The toxin HigB-2 offers a binder a chemically mixed surface. Its helices, strands and loops set leucines, methionines and aromatic rings close to arginines and acidic side chains. A nanobody has to cover the nonpolar parts without stranding a charge away from water or from a partner.

Target sequence: MKALFVELPAFSRHRTDYLDDDGFHALQQAMMQRPEAGDVIEGTGGLRKLRFGDPRRGKGKRGGLRVIYYWWDGRSQFWLFTLYDKDEMNDLTARDRKLLKSMLEAEREARR

Starting nanobody sequence: QVQLQESGGGLVQPGGSLRLSCAASGFLSDDDIMSWVRQAPGEGREWVSSISWGSGSTYYADSVKGRFTIARDNVKNTLYLLMDSLKSDDTAVYYCAREFKERALWFISWGQGTQVTVSS

Predicted starting complex, target first:
């Protein structure tokens, strides 16, 4: 399948902390195979959280990265909001979900 | 609560230089990360550069490495972006943005932006 990957600012800022170019390509391939694999995050207006383990960083040792994204089915686009290591951040709070919802609304408005 | 005010944008020829400023009204701590983000017409927002307010560590998008320099002045509570060798692709509204180190999922404060136009 073909898809456009849009890196939002927080994703771009953090990507090089966790993924080199080959790791990023592996993430993109996994997402294109299963665009809706991530769990929908309640209260965000449709953002998803995907668990991703980079094969080259040591298989099976940890759950790996979490990627927050939006899948725009009608346009075949992934909007990559951010990523983090599960050990670096607790569960998303209600405040986090409100902020993420606001970010999604702003991005939709900008891309009308 | 921190309010951010960008300035220093303008019209410049290709190859030219500009310095953007972002004045913060309010307290910035060592845990803050300050960023420049830009938005070209008809496009989404693109991260440009970040600096850790405490350590001074700097980060750059590949598209601006070697041409742009981010800096901070802790006394004036001001963030800078020094832009050299400007290209038409750098035309955008440039926003100053703030995030906490421990909550680096998203930017929690934004300025209103300053326009940079690179055209011959």
């Amino acid at each position: 399948m073909k898809a456009l990957f849009v890196e939002l600012p927080a994703f771009s800022r953090h990507r090089t902390d966790y993924l080199d170019d080959d790791g990023f390509h592996a993430l993109q391939q996994a997402m294109m195979q299963r665009p809706e694999a991530g769990d929908v995050i309640e209260g965000t207006g449709g953002l998803r959280k995907l668990r991703f383990g980079d094969p080259r960083r040591g298989k099976g040792k940890r759950g790996g990265l979490r990627v927050i994204y939006y899948w725009w089915d009608g346009r075949s686009q992934f909007w990559l909001f951010t990523l983090y290591d599960k050990d670096e951040m607790n569960d998303l709070t209600a405040r986090d979900r409100k902020l993420l919802k606001s970010m999604l609304e702003a991005e939709r408005e900008a891309r009308r | 609560q921190v309010q951010l005010q960008e300035s220093g944008g303008g019209l410049v020829q290709p190859g030219g230089s500009l310095r953007l400023s972002c004045a913060a009204s309010g307290f910035l701590s060592d845990d803050d990360i300050m960023s420049w983000v830009r938005q070209a017409p008809g496009e989404g927002r693109e991260w440009v550069s970040s600096i850790s307010w405490g350590s001074g560590s700097t980060y750059y998008a590949d598209s601006v490495k070697g041409r742009f320099t981010i800096a901070r002045d802790n006394v004036k509570n001001t963030l800078y972006l020094l832009m050299d060798s400007l290209k038409s692709d750098d035309t955008a509204v440039y926003y100053c943005a703030r995030e906490f180190k421990e909550r680096a999922l998203w930017f929690i404060s934004w300025g209103q932006g300053t326009q940079v136009t690179v055209s011959s």

Every structure and outcome here is a model's prediction, and none was measured in a laboratory. Residues are numbered sequentially along each chain, not by an antibody scheme. Mutations are always in the binder, and lie in its third binding loop, CDR3, unless noted otherwise. The starting design cannot be placed on the target with confidence.

Problem 1. The first design changes A to N at position 104 and L to Y at position 105. Neither original residue has reliable contacts. What do larger, more polar side chains do here?

Solution. Predicted affinity falls. The placement remains uncertain, so contacts cannot explain why, and the starting design is kept.

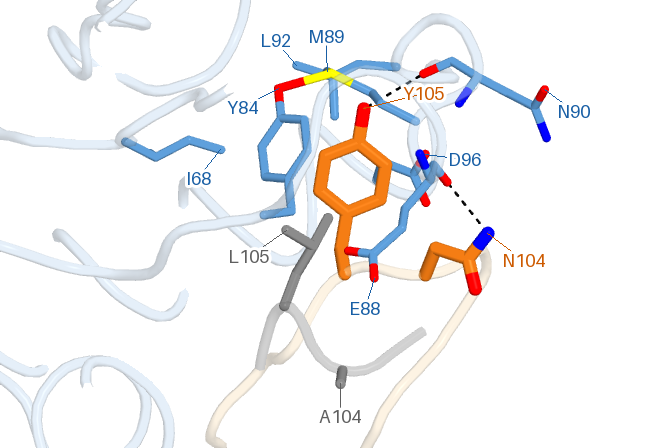
A to N at position 104 and L to Y at position 105 near target Y84, M89 and L92, with old side chains gray, new ones orange and target residues blue. Each close-up shows one of several predicted models, with close polar atoms joined by dashes; the description keeps to bonds found in a majority of the models.

Problem 2. Again with no trustworthy contacts to go on, E to K at position 99 is paired with F to R at position 107. How does a more positive loop fare?

Solution. It is predicted to bind more weakly than the start. No clear binding geometry emerges, and the two effects cannot be separated.

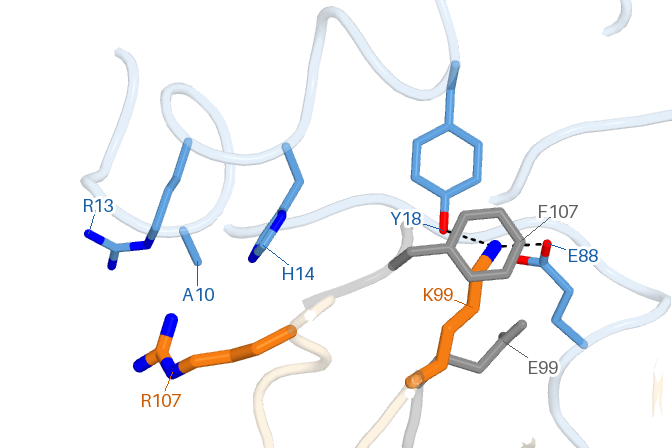
E to K at position 99 and F to R at position 107 near target R13, H14 and E88, with the old binder laid onto the new pose.

Problem 3. What if the only mutation is F to D at position 107, exchanging a ring with unknown partners for a small acid?

Solution. Computed binding goes down. This design also lacks a settled position on the target, which leaves the cause open.

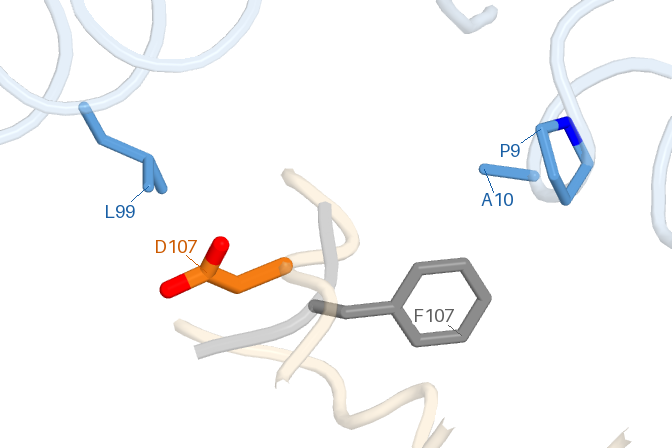
F to D at position 107, with target P9, A10 and L99.

Problem 4. The start now receives R to I at position 103 and L to F at position 105, where its contacts are likewise undefined. What follows from losing a charge and adding a ring?

Solution. The pair is predicted to be damaging, with no dependable structure to interpret. The start remains the best design so far.

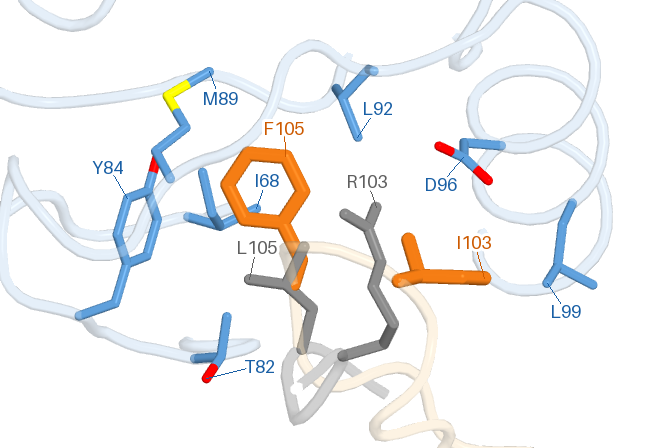
R to I at position 103 and L to F at position 105, with target Y84, M89, L92 and D96.

Problem 5. F to V at position 107 replaces the same unplaced ring with a small, branched hydrocarbon. How does this compare with the start?

Solution. Predicted affinity rises sharply, and the mutation is carried forward. The nanobody now takes a defined position, with its V107 against target M103. Since aspartate did not help, this spot probably favors a side chain that is nonpolar as well as smaller than phenylalanine.

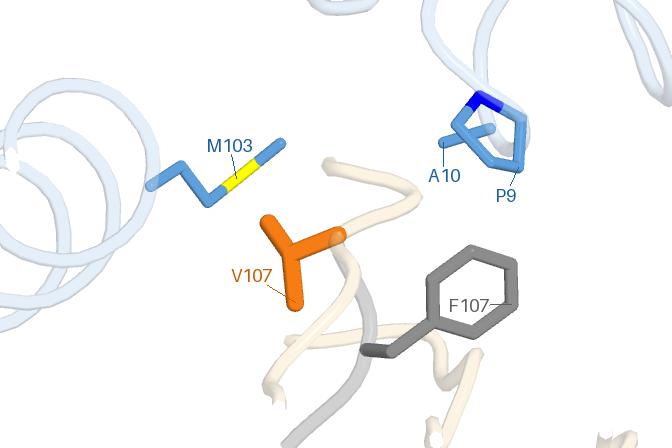
F to V at position 107, with target P9, A10 and M103.

Problem 6. Binder R103 rests on target M89, hydrogen-bonds to the backbone of D91 and forms a salt bridge with D96. What does R to K at position 103 do?

Solution. The design is predicted to bind more weakly, so arginine stays. Lysine only grazes target T93, and binder L105 leaves target L92, although the loop gains packing on target T82, R95 and L99. Charge alone seems insufficient: arginine's broad guanidinium group can engage a backbone and an acid together.

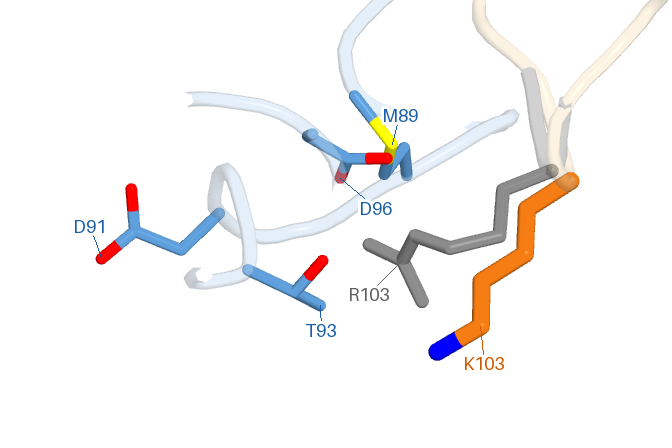
R to K at position 103, with target M89, D91, T93 and D96.

Problem 7. I to Y at position 33, in CDR1, accompanies I to V at position 108. Binder I33 touches target R13, and I108 touches target P9 and M103. What is the net effect?

Solution. The mutations are predicted to be tolerated, with about the same result, and are not kept. Tyrosine also reaches target H14, while valine trades target M103 for A10. Binder E99 gains contact with target P9 but loses its hydrogen bond to H14. Gains and losses may cancel.

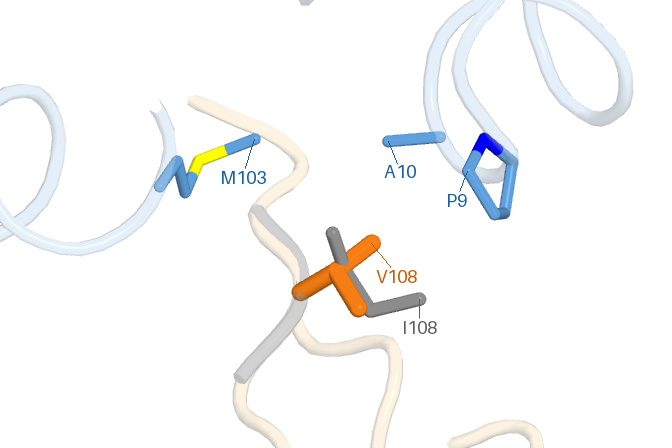
I to V at position 108, with target P9, A10 and M103.

Problem 8. E to D at position 99 shortens an acid that lies against target R13, forms a salt bridge with it and hydrogen-bonds to H14. How does the interface respond?

Solution. Computed binding goes down steeply, and the nanobody can no longer be placed reliably. Aspartate keeps the charge, so the likely problem is reach or geometry.

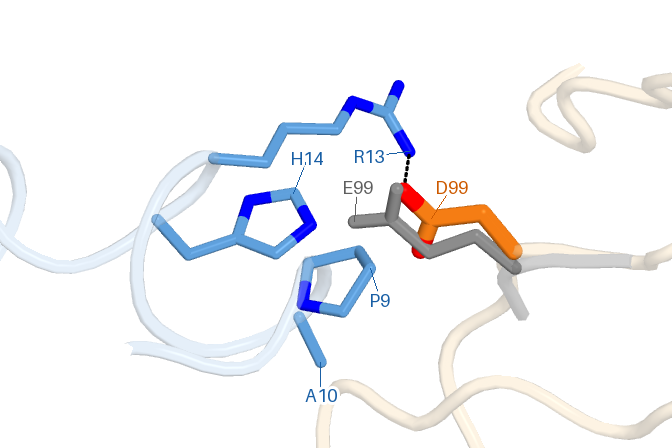
E to D at position 99, with target R13 and H14.

Problem 9. Binder E102 pairs with target R95 and touches L99, while binder A104 sits against target E88 and M89. What comes of E to D at position 102 with A to I at position 104?

Solution. Together they are predicted to be severely damaging, and no convincing complex remains. The shorter acid may miss its partner, or isoleucine may crowd its neighbors.

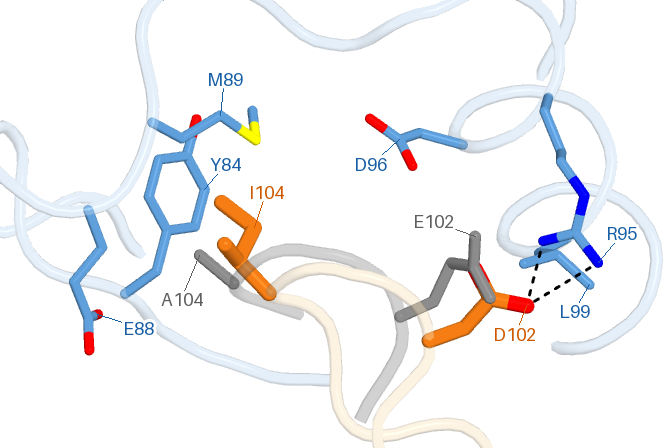
E to D at position 102 and A to I at position 104, with target E88, M89, R95 and L99.

Problem 10. A to P at position 104 alters only the residue facing target E88 and M89. What does a rigid ring do there?

Solution. Predicted affinity falls a long way. Proline keeps both contacts, but binder R103 loses its bonds to target D91 and D96, and binder L105 loses target L92. Proline's restricted backbone probably pulls its neighbors out of position.

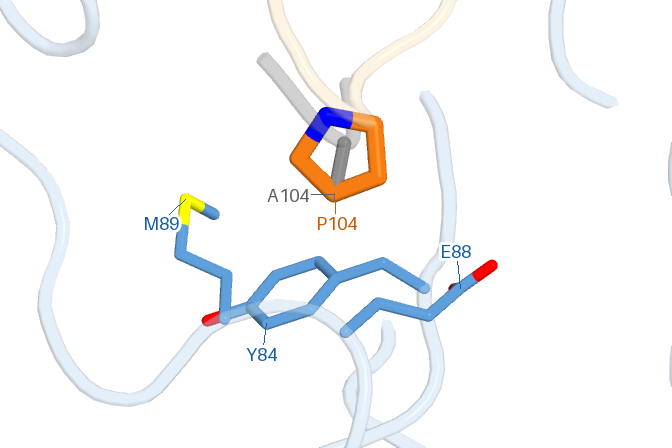
A to P at position 104, with target Y84, E88 and M89.

Problem 11. S to D at position 35, in CDR1, comes with L to Q at position 105. The serine just brushes target R13, and the leucine lies among target Y84, M89, L92, D96 and L100. Which way does the prediction move?

Solution. This design is predicted to bind far more weakly, and its placement is uncertain. Putting an amide in a largely nonpolar pocket is a plausible cause, though the new acid may contribute.

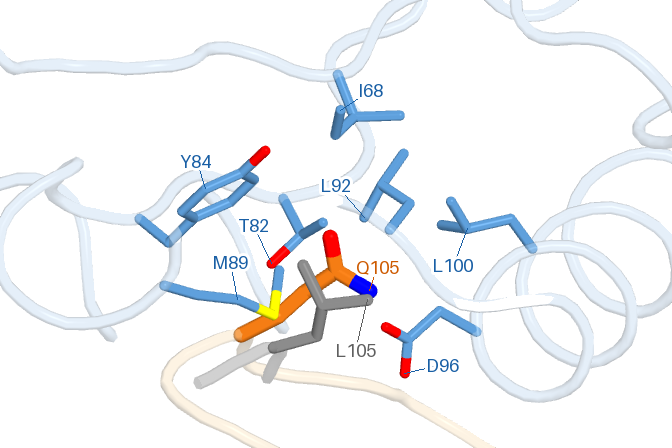
L to Q at position 105, with target Y84, M89, L92 and L100.

Problem 12. Binder W106 leans on target H14 and makes a backbone hydrogen bond to T82, while binder V107 meets target M103. What happens with W to N at position 106 and V to I at position 107?

Solution. Computed binding goes up, making this the best design so far. Asparagine both touches and hydrogen-bonds to target H14, and isoleucine spans target L99 and M103. Binder F100 gains packing on target L99, as does E102 on target R95, though E102 also nears the like charge of target D96. The new hydrogen bond, the wider packing or both may be responsible.

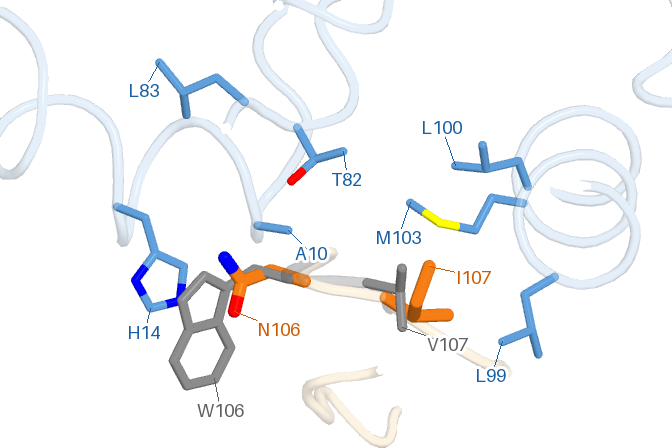
W to N at position 106 and V to I at position 107, with target H14, T82, L99 and M103.

Problem 13. Next come A to G at position 104 and N to W at position 106. The alanine contacts target Y84, E88 and M89, and the asparagine bonds to target H14. What is the result?

Solution. Predicted affinity falls. Glycine only skims the target, and tryptophan regains the backbone bond to target T82 but gives up the bond to H14. Binder L105 also loses target L92 and D96. New contacts from binder Q39, S50 and K101 apparently do not compensate.

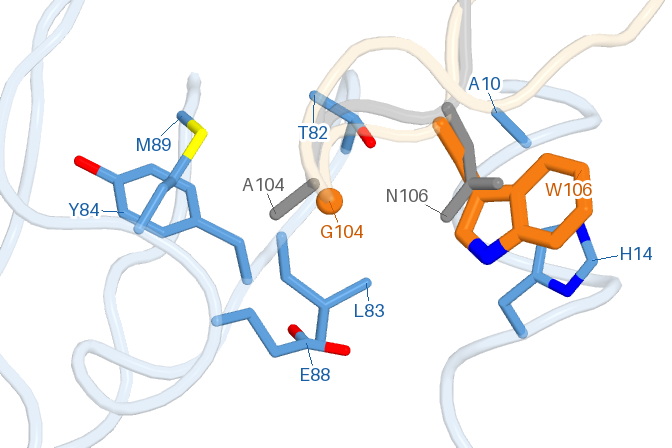
A to G at position 104 and N to W at position 106, with target H14, T82, Y84 and E88.

Problem 14. Binder E99 forms a salt bridge with target R13, and binder F100 touches target L99. How do E to W at position 99 and F to W at position 100 fare?

Solution. The pair is predicted to be damaging and is dropped. Binder W99 lies against target P9 and R13, and W100 still meets target L99. Packing on the arginine probably cannot replace pairing with its charge, although neither mutation is tested alone.

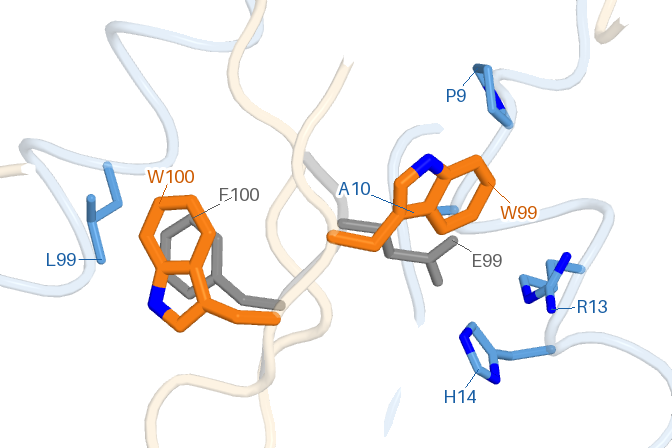
E to W at position 99 and F to W at position 100, with target P9, R13 and L99.

Problem 15. L to I at position 105 is combined with I to A at position 107. The old leucine contacts target Y84, M89, L92, D96 and L100, and the old isoleucine contacts target L99 and M103. What does this reshaping do?

Solution. The design is predicted to bind more tightly, and both mutations are kept. Binder I105 retains target M89, D96 and L100, and A107 still reaches both partners. Binder K101 gains a salt bridge to target E88 and N106 a backbone bond to target T82, while packing on target R95 and A106 is lost. The loop may be settling in a way that favors polar bonds.

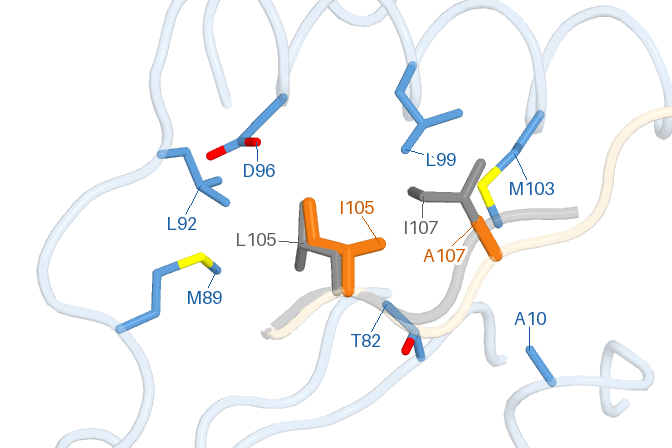
L to I at position 105 and I to A at position 107, with target M89, D96, L99 and M103.

Problem 16. Binder I33 in CDR1 rests against target R13, and binder A104 against target Y84, E88 and M89. What about I to T at position 33 with A to L at position 104?

Solution. Computed binding goes down sharply, leaving no reliable arrangement. Leucine may be too bulky for alanine's place, but a cost from threonine cannot be excluded.

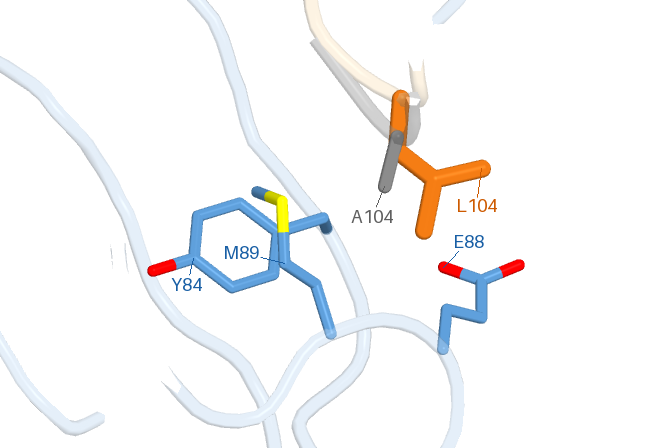
A to L at position 104, with target Y84, E88 and M89.

Problem 17. R to H at position 103 joins I to V at position 105. The arginine bonds to target D91 and D96, and the isoleucine touches target M89, D96 and L100. How do shorter side chains compare?

Solution. Predicted affinity falls greatly, and the binding geometry becomes doubtful. Histidine, short and mostly neutral, is unlikely to reproduce arginine's bonds, and valine may underfill the pocket.

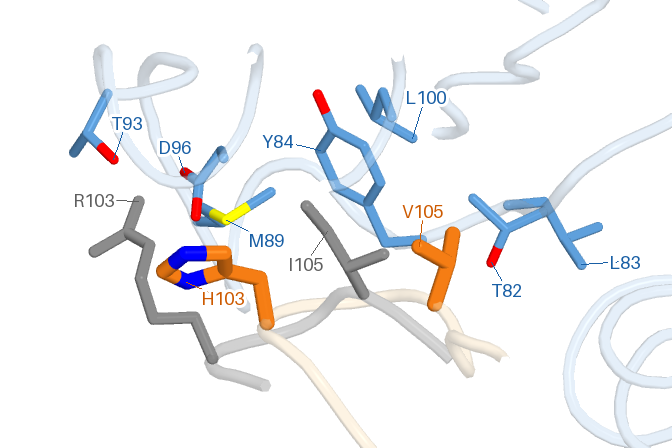
R to H at position 103 and I to V at position 105 near target M89, D96 and L100, with the variant laid onto the earlier design's pose.

Problem 18. Binder E102 pairs with target R95 and touches L99, and binder A104 still meets target Y84, E88 and M89. What follows from E to M at position 102 and A to G at position 104?

Solution. They are predicted to be highly damaging, and the complex is no longer well defined. Methionine cannot form the salt bridge, and glycine may loosen the loop; either could account for the loss.

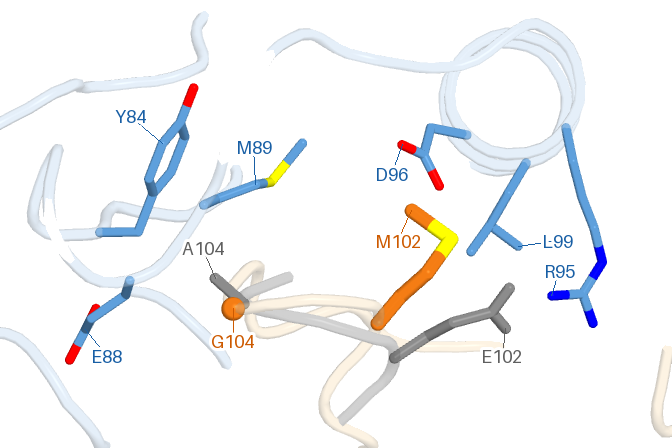
E to M at position 102 and A to G at position 104, with target Y84, E88, R95 and L99.

The best design overall is the one from Problem 15. It differs from the start by L to I at position 105, W to N at position 106 and F to A at position 107. Its interface is modelled with confidence, and it is predicted to bind far more tightly than the start.

Final sequence: QVQLQESGGGLVQPGGSLRLSCAASGFLSDDDIMSWVRQAPGEGREWVSSISWGSGSTYYADSVKGRFTIARDNVKNTLYLLMDSLKSDDTAVYYCAREFKERAINAISWGQGTQVTVSS

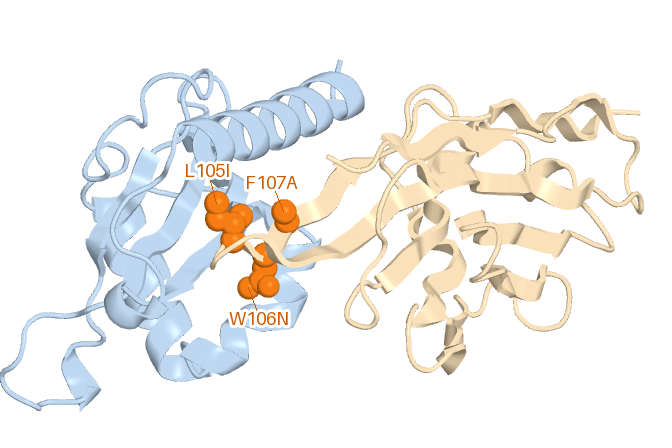
The whole final complex, with the target pale blue, the binder pale orange and the side chains that differ from the start as orange spheres.

The predictions favor a CDR3 with compact nonpolar contacts surrounded by matched charges. The clearest lesson is at binder position 107, facing target L99 and M103, where valine, isoleucine and alanine all appear in improved designs, unlike phenylalanine or a charged residue. Position 105 suits leucine or isoleucine against target M89 and L100. Position 104 favors alanine, since every design that replaces it fares worse, though only proline is tested alone.

Among the polar contacts, the predictions favor glutamate at position 99 for target R13 and arginine at position 103 for target D91 and D96. Binder N106 with target H14, K101 with target E88 and E102 with target R95 complete the pattern, on less direct evidence. Binder I33, F100 and I108 add packing, and framework Q39 and R45 meet the target's last helix. The changes to avoid are shortening the acid at 99, substituting even lysine at 103, stiffening position 104 and, probably, enlarging it or making position 105 polar.